# Mutations in a minibinder against a HicB family antitoxin

The target was a bacterial HicB family antitoxin from a type II toxin-antitoxin system.

Target sequence: MRLVYRVEFETDPKTGQVTAKLPSLNHTADFGDTAEEAVANLRELAAGFVEVLLNEGKAVPPSDATGGGGVFLALEIKEGKRRRRAMSNRRARK

Starting binder sequence: MLSPKQQAKILRLMVLSAFKKGRIKDIVEILREKYYRAIEEIRKEGELSPEEFIELIIKVFGDNAEELLKAVDKEKIKKIIKQ

Here is the predicted structure of the unmutated complex.
């Protein structure tokens, strides 16, 4: 599945550390020395969080609308790619 | 010695591994909050020995530290340390 979320950036004026945040994905955030690094780290953390939501059967917040400009993060999330032992009566096959 | 970047890389790996091992969502949210606090501490402390880094993890994550340390792939940690 493909998800797209708007990114908000903040830079610490003392250190230059960049924080990247996804307000629409429960304010998931990560950091780096540059915006590019912060976004790369954020992508990894956000993908992991969404995978947990999917594995637990929880709602994933819908993608943000993209028509207004700004910076967006796209996530490519694997669905049902992992194989498990064949279900008996409890777990859905993945 | 571990640089702050190496510490952050290892910490992120630990948190992502714990997410995949998947306890109840309350645990996942707690680990996320403590992850943000740990990153702040790493940037303040600078270089740490592996032992000092483990102490930082214990300090910040408290009772969750054992589960976090068990969740991680040791081979991936070794690769990060070799950098």
């Amino acid at each position: 599945m493909r998800l797209v979320y708007r990114v908000e950036f903040e830079t610490d004026p003392k250190t230059g550390q960049v924080t990247a945040k996804l307000p629409s994905l429960n304010h998931t955030a990560d950091f780096g020395d540059t915006a590019e690094e912060a976004v790369a780290n954020l992508r990894e953390l956000a993908a992991g969080f969404v995978e947990v939501l999917l594995n637990e059967g929880k709602a994933v917040p819908p993608s943000d609308a993209t028509g207004g400009g700004g910076v967006f993060l796209a996530l490519e999330i694997k669905e049902g790619k992992r194989r498990r032992r064949a279900m008996s009566n409890r777990r859905a096959r993945k | 010695m571990l640089s702050p970047k190496q510490q952050a890389k290892i910490l992120r790996l630990m948190v992502l591994s714990a997410f995949k091992k998947g306890r109840i969502k309350d645990i996942v949210e707690i680990l996320r909050e403590k992850y943000y606090r740990a990153i702040e501490e790493i940037r303040k402390e600078g270089e740490l020995s592996p032992e000092e880094f483990i102490e930082l993890i214990i300090k910040v994550f408290g009772d969750n530290a054992e589960e976090l340390l068990k969740a991680v792939d040791k081979e991936k940690i070794k690769k990060i340390i070799k950098q």

None of these binders was made or tested; all structures and binding effects are predictions.

## Histidine in place of Arg12

Histidine in place of the binder's Arg12 was evaluated for its effect on binding, and the prediction was unfavorable. From helix 1, arginine had formed a salt bridge with target Asp30 and a hydrogen bond to target Asn41. Histidine, shorter and mostly uncharged, probably could not replace these, although the variant's pose was too uncertain to tell. The starting design remained the incumbent, the best design so far.

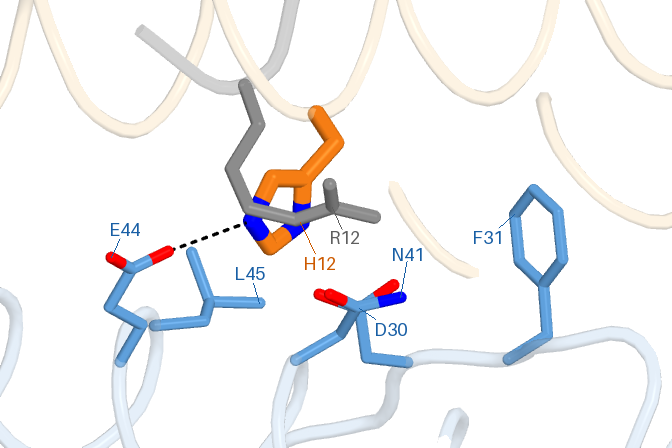
Histidine (orange) in place of binder Arg12 (gray), with target Asp30, Asn41 and Glu44 in blue. Each close-up shows one of several predicted models, with close polar atoms joined by dashes; some don't hold up in repeat predictions, and the text doesn't count them.

## Isoleucine in place of Arg32

In simulations of the complex, the variant with isoleucine in place of Arg32 bound far more favorably than the incumbent. This helix 2 arginine had hydrogen-bonded to the backbone of target Asn26, whereas isoleucine nestled against the target's Asn26, Thr28, Leu45 and Phe49. A branched hydrocarbon likely suited the leucine and phenylalanine better than a charged group did.

The pose also shifted: binder Ala8 reached target Phe31 and binder Val28 reached target Val52, while the binder's Tyr36 and Arg43 each gave up a hydrogen bond. This variant became the incumbent.

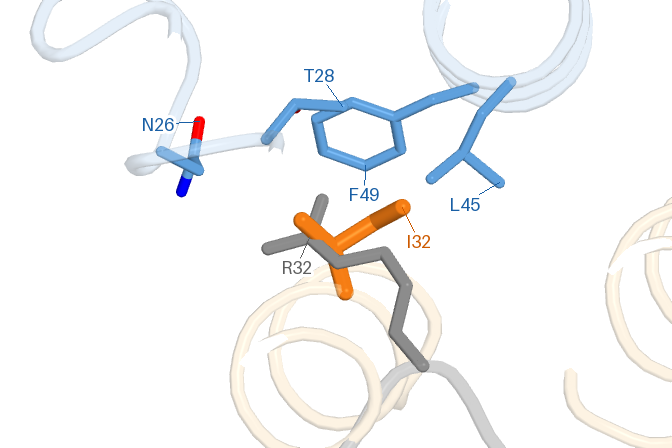
Isoleucine in place of binder Arg32, with target Asn26, Thr28, Leu45 and Phe49.

## Valine in place of Tyr36

With valine in place of Tyr36, predicted affinity was similar to the incumbent's. On helix 2, tyrosine had rested against target Lys21 and Ala29; valine met target Thr28 and Ala29. One modest contact apparently replaced another, suggesting that the ring was dispensable. The mutation was not kept.

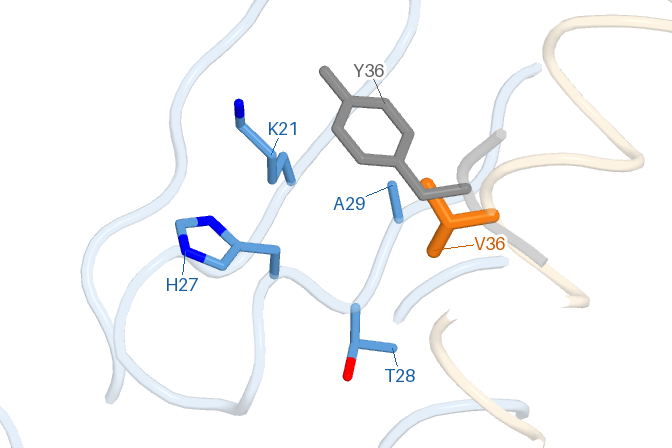
Valine in place of binder Tyr36, with target Lys21, Thr28 and Ala29.

## Phenylalanine in place of Tyr35

The variant with phenylalanine in place of Tyr35 was expected to bind much more weakly than the incumbent. The helix 2 ring still lay against target Asp30 and Leu45, but without its hydroxyl it could not hydrogen-bond to the aspartate. Binder Ile32 also parted from target Asn26, and binder Ile39 from target Ala29. These losses may have acted together in this sequence background, and tyrosine stayed.

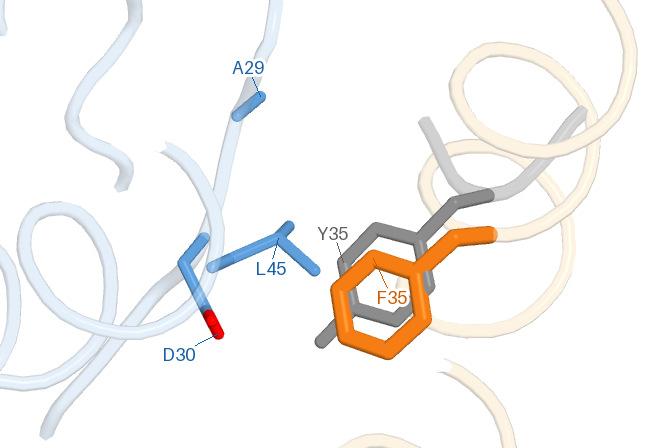
Phenylalanine in place of binder Tyr35, with target Ala29, Asp30 and Leu45.

## Valine, glycine, glutamate and leucine in place of Leu13, Asp26, Val28 and Ile32

Valine in place of Leu13, glycine in place of Asp26, glutamate in place of Val28 and leucine in place of Ile32 were evaluated together, and the prediction was strongly unfavorable. Position 13 had no lasting target contact before or after, and the loop glycine only grazed the target.

On helix 2, the glutamate gained a salt bridge to target Lys58, but brought its charge against the target's nonpolar Phe49 and Val52 and near its acidic Glu56. Leucine kept target Leu45 and Phe49 while losing target Asn26 and Thr28. Either mutation could have contributed, and none of the four was kept.

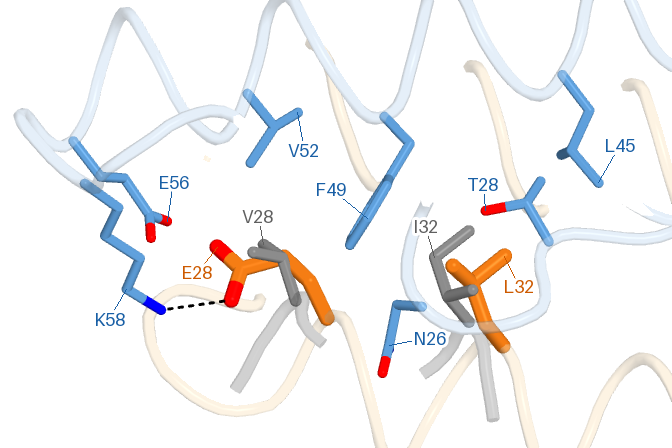
Glutamate and leucine in place of binder Val28 and Ile32, with target Thr28, Leu45, Phe49, Val52, Glu56 and Lys58.

## Glutamate in place of Phe19

In simulations, the variant with glutamate in place of Phe19 bound far less favorably than the incumbent. The helix 1 ring had covered Gly48, Phe49 and Val52 on a target helix, and the variant could not be placed reliably. Burying a carboxylate on that nonpolar surface would probably strip away its water without supplying a partner. Phenylalanine stayed.

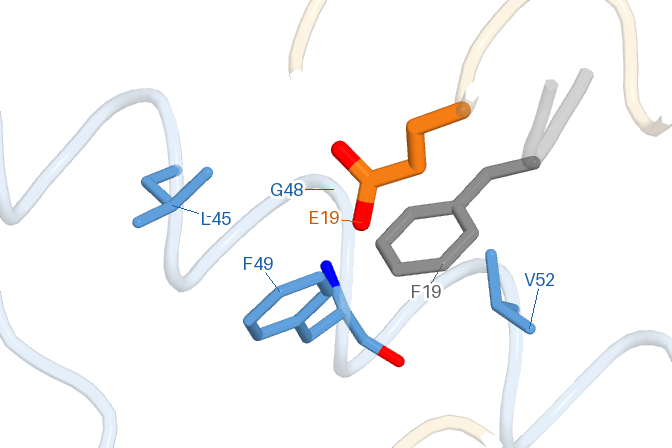
Glutamate in place of binder Phe19, with target Gly48, Phe49 and Val52.

## Glycine, alanine, valine and glutamate in place of Asp26, Val28, Tyr36 and Arg37

With glycine in place of Asp26, alanine in place of Val28, valine in place of Tyr36 and glutamate in place of Arg37, predicted affinity was higher than the incumbent's. The loop aspartate had sat near the like charge of target Glu56; glycine instead made backbone hydrogen bonds to target Glu56 and Lys58. On helix 2, alanine kept target Phe49 but lost target Val52, valine again met target Thr28 and Ala29, and position 37 remained without a lasting contact.

Relief of repulsion was a plausible explanation, but the glycine was never tried alone and had also appeared in an unfavorable combination. All four mutations passed into the new incumbent.

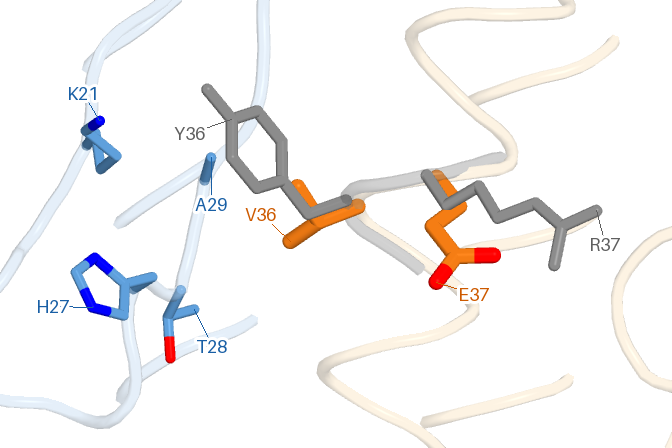
Valine and glutamate in place of binder Tyr36 and Arg37, with target Lys21, Thr28 and Ala29.

## Lysine, isoleucine and lysine in place of Arg12, Lys25 and Arg43

The variant with lysine in place of both Arg12 and Arg43, plus isoleucine in place of Lys25, was expected to bind on par with the incumbent. Binder Lys12 preserved the salt bridge to target Asp30 and added one to target Glu44. On helix 2, binder Lys43 lost the bridge to target Asp12 but still engaged target Thr19 and Phe31. Loop position 25 remained peripheral. Conserving the two positive charges seemed to preserve most of their function, and the incumbent stood.

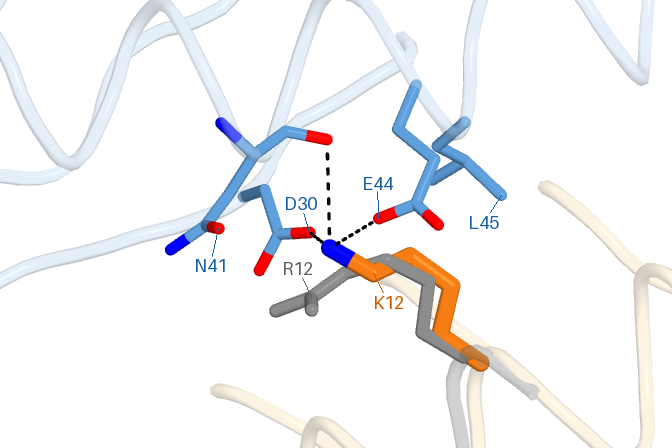
Lysine in place of binder Arg12, with target Asp30, Asn41, Glu44 and Leu45.

## Proline in place of Glu29

Proline in place of Glu29 was evaluated, and the predicted effect on binding was neutral. Proline retained contact with target Phe49 but lost target Leu53 and the salt bridge to target Lys58. Elsewhere, binder Arg43 gained a hydrogen bond to target Gln17, perhaps compensating. The position also lay early in helix 2, where proline is often tolerated. The mutation was not kept.

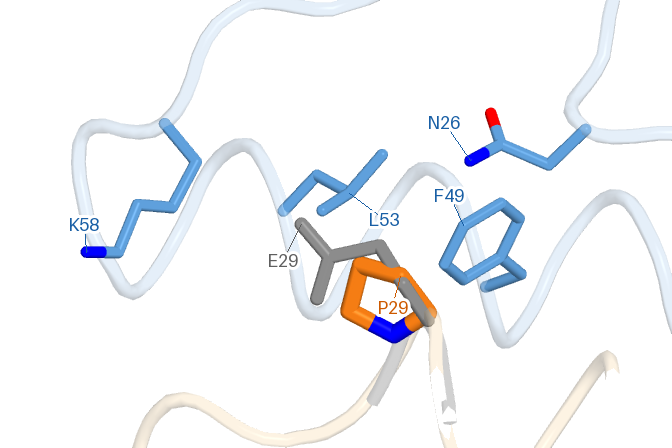
Proline in place of binder Glu29, with target Phe49, Leu53 and Lys58.

## Phenylalanine, asparagine and lysine in place of Ala8, Ala28 and Glu29

With phenylalanine in place of Ala8, asparagine in place of Ala28 and lysine in place of Glu29, simulated binding was far less favorable than the incumbent's. The alanines had touched target Phe31 and Phe49, respectively, and the glutamate had paired with target Lys58. No dependable pose emerged, so crowding, misplaced polarity and charge repulsion were only possible explanations. The incumbent was retained.

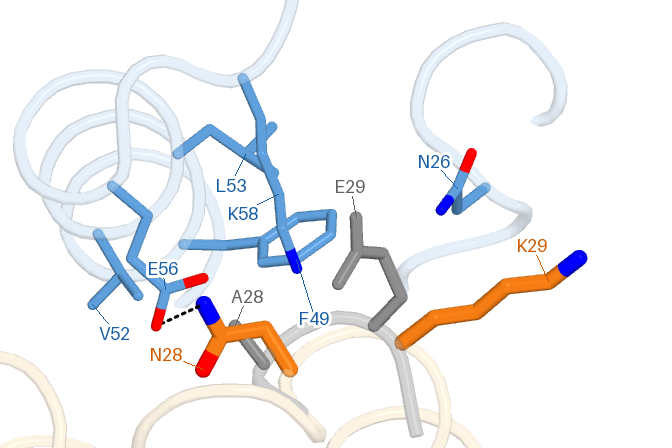
Lysine and asparagine in place of binder Glu29 and Ala28, with target Phe49, Val52, Leu53 and Lys58.

## Glutamine, tyrosine, valine and threonine in place of Arg12, Phe19, Ile32 and Ile39

With glutamine in place of Arg12, tyrosine in place of Phe19, valine in place of Ile32 and threonine in place of Ile39, predicted affinity was far lower than the incumbent's. The variant removed the charge facing target Asp30, added a hydroxyl to a nonpolar contact and shortened both isoleucines. Binder Ile39 had lain along the target strand at Ala29, Asp30 and Phe31. The new contacts were unresolved, no single mutation could be blamed, and all were dropped.

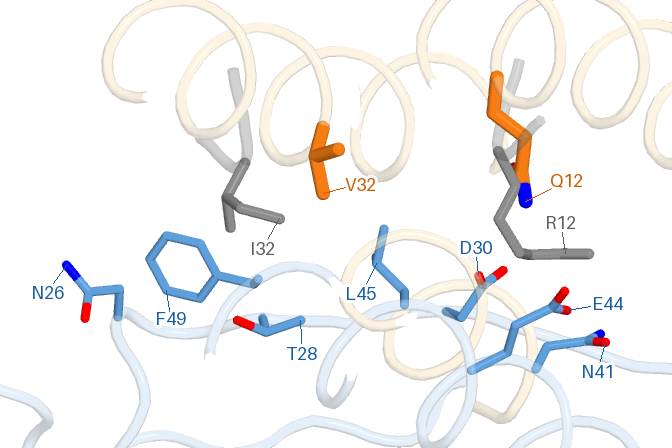
Glutamine and valine in place of binder Arg12 and Ile32, overlaid on the incumbent's pose, with target Thr28, Asp30, Asn41, Leu45 and Phe49.

## Arginine, valine and methionine in place of Lys5, Ala8 and Tyr35

The variant with arginine in place of Lys5, valine in place of Ala8 and methionine in place of Tyr35 was expected to bind much more weakly than the incumbent. On helix 1, arginine maintained salt bridges to target Asp33 and Glu37, and valine still touched target Phe31. Methionine kept target Leu45 but lost target Asp30 entirely, while binder Val36 parted from target Thr28 and Ala29. A poorer fit along this strand may have been responsible, though its source was not isolated. The incumbent stood.

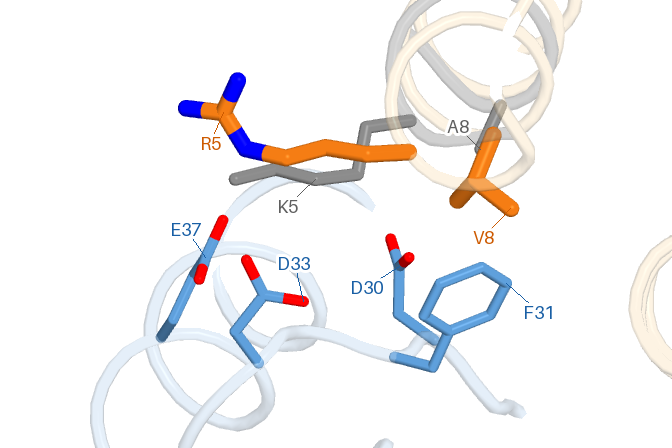
Arginine and valine in place of binder Lys5 and Ala8, with target Phe31, Asp33 and Glu37.

## Aspartate in place of Lys5

Aspartate in place of Lys5 was evaluated, and the prediction was unfavorable. The lysine's salt bridges to target Asp33 and Glu37 disappeared, leaving a negative charge near that glutamate. Attraction had probably turned into repulsion, and lysine stayed.

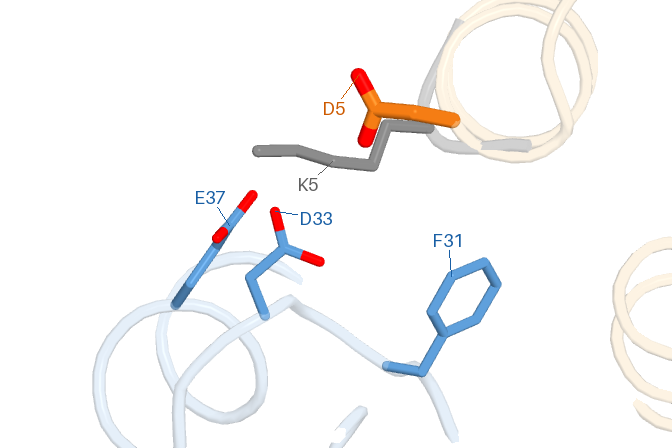
Aspartate in place of binder Lys5, with target Asp33 and Glu37.

## Valine in place of Ile24

In simulations, the variant with valine in place of Ile24 bound about as favorably as the incumbent. Both side chains only brushed target Val52 and Glu56 from the loop, so removing one carbon presumably changed little. Isoleucine was retained.

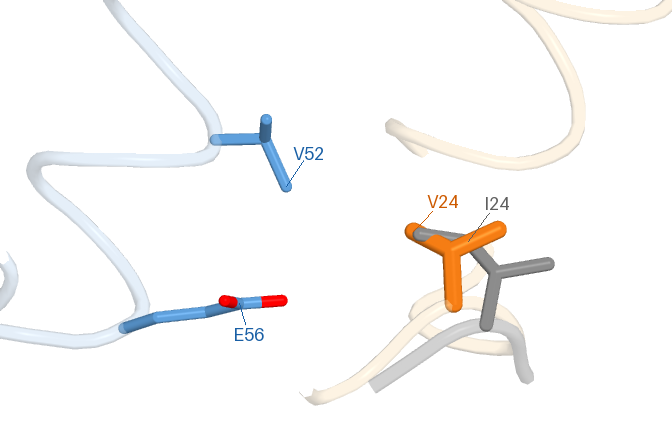
Valine in place of binder Ile24, with target Val52 and Glu56.

## Phenylalanine in place of Tyr35, in a later background

With phenylalanine in place of Tyr35, predicted affinity this time was similar to the incumbent's. The hydrogen bond to target Asp30 vanished again and the ring kept its contacts, but nothing was lost elsewhere. The hydroxyl's value therefore seemed to depend on the background, which now differed at binder positions 26, 28, 36 and 37; the contacts did not fully explain why. Tyrosine stayed.

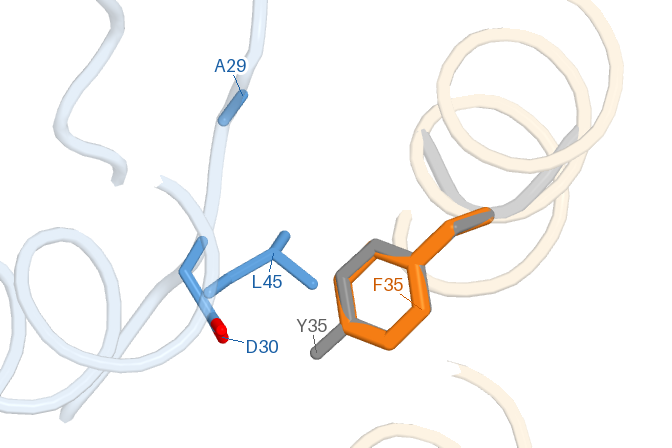
Phenylalanine in place of binder Tyr35, beside target Ala29, Asp30 and Leu45.

## Glycine, isoleucine and glutamate in place of Ala8, Leu31 and Asp63

The variant with glycine in place of Ala8, isoleucine in place of Leu31 and glutamate in place of Asp63 was expected to bind more strongly than the incumbent. Glycine scarcely reached target Phe31, but binder Pro4 now lay against that ring, and binder Ala28 gained target Val52. Removing a methyl group may have let helix 1 settle differently. Position 31 in helix 2 and loop position 63 had no persistent target contacts before or after, though indirect effects remained possible. All three mutations were kept.

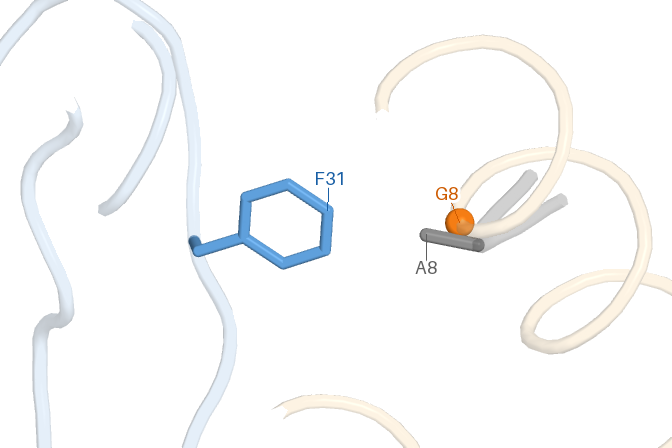
Glycine in place of binder Ala8, with target Phe31.

## What the target wants from a binder

That last variant was the best overall, with a confidently modelled interface and far better predicted binding than the start. It carried Gly8, Gly26, Ala28, Ile31, Ile32, Val36, Glu37 and Glu63 as its mutations.

Final binder sequence: MLSPKQQGKILRLMVLSAFKKGRIKGIAEIIIEKYVEAIEEIRKEGELSPEEFIELIIKVFGENAEELLKAVDKEKIKKIIKQ

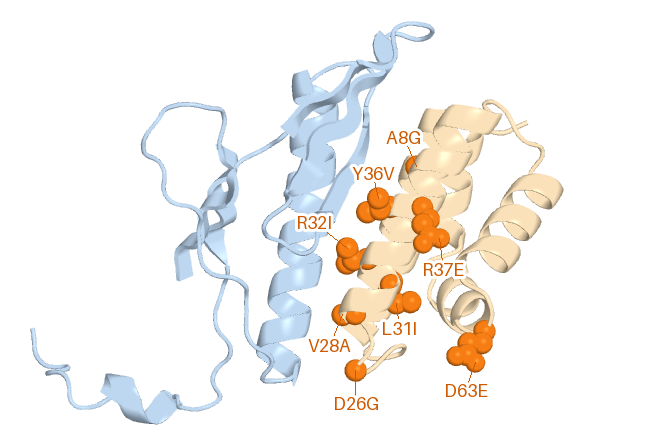
The final complex, with the target pale blue, the binder pale orange and side chains differing from the start as orange spheres.

The predictions favored nonpolar cover for the target's Leu45, Phe49 and Val52, supplied by the binder's Leu16, Phe19, Ala28 and Ile32. Isoleucine at 32 was the only mutation to give a gain on its own. Along the target strand from Thr28 to Phe31, the favored design used binder Tyr35, Val36 and Ile39, with Pro4 also meeting the target's ring. Tyrosine was the safer choice at 35, while 36 accepted tyrosine or valine.

Around this core, the predictions favored positive charges at binder positions 5 and 12, facing target Glu37 and Asp30, respectively. Binder Arg43 paired with target Asp12, though that bridge appeared dispensable. Glycines at binder positions 8 and 26 were supported only in combination with other mutations. The clearest choices to avoid were aspartate at 5, histidine at 12, glutamate at 19 and arginine at 32; combined variants also cast doubt on larger side chains at 8 and polar ones at 28.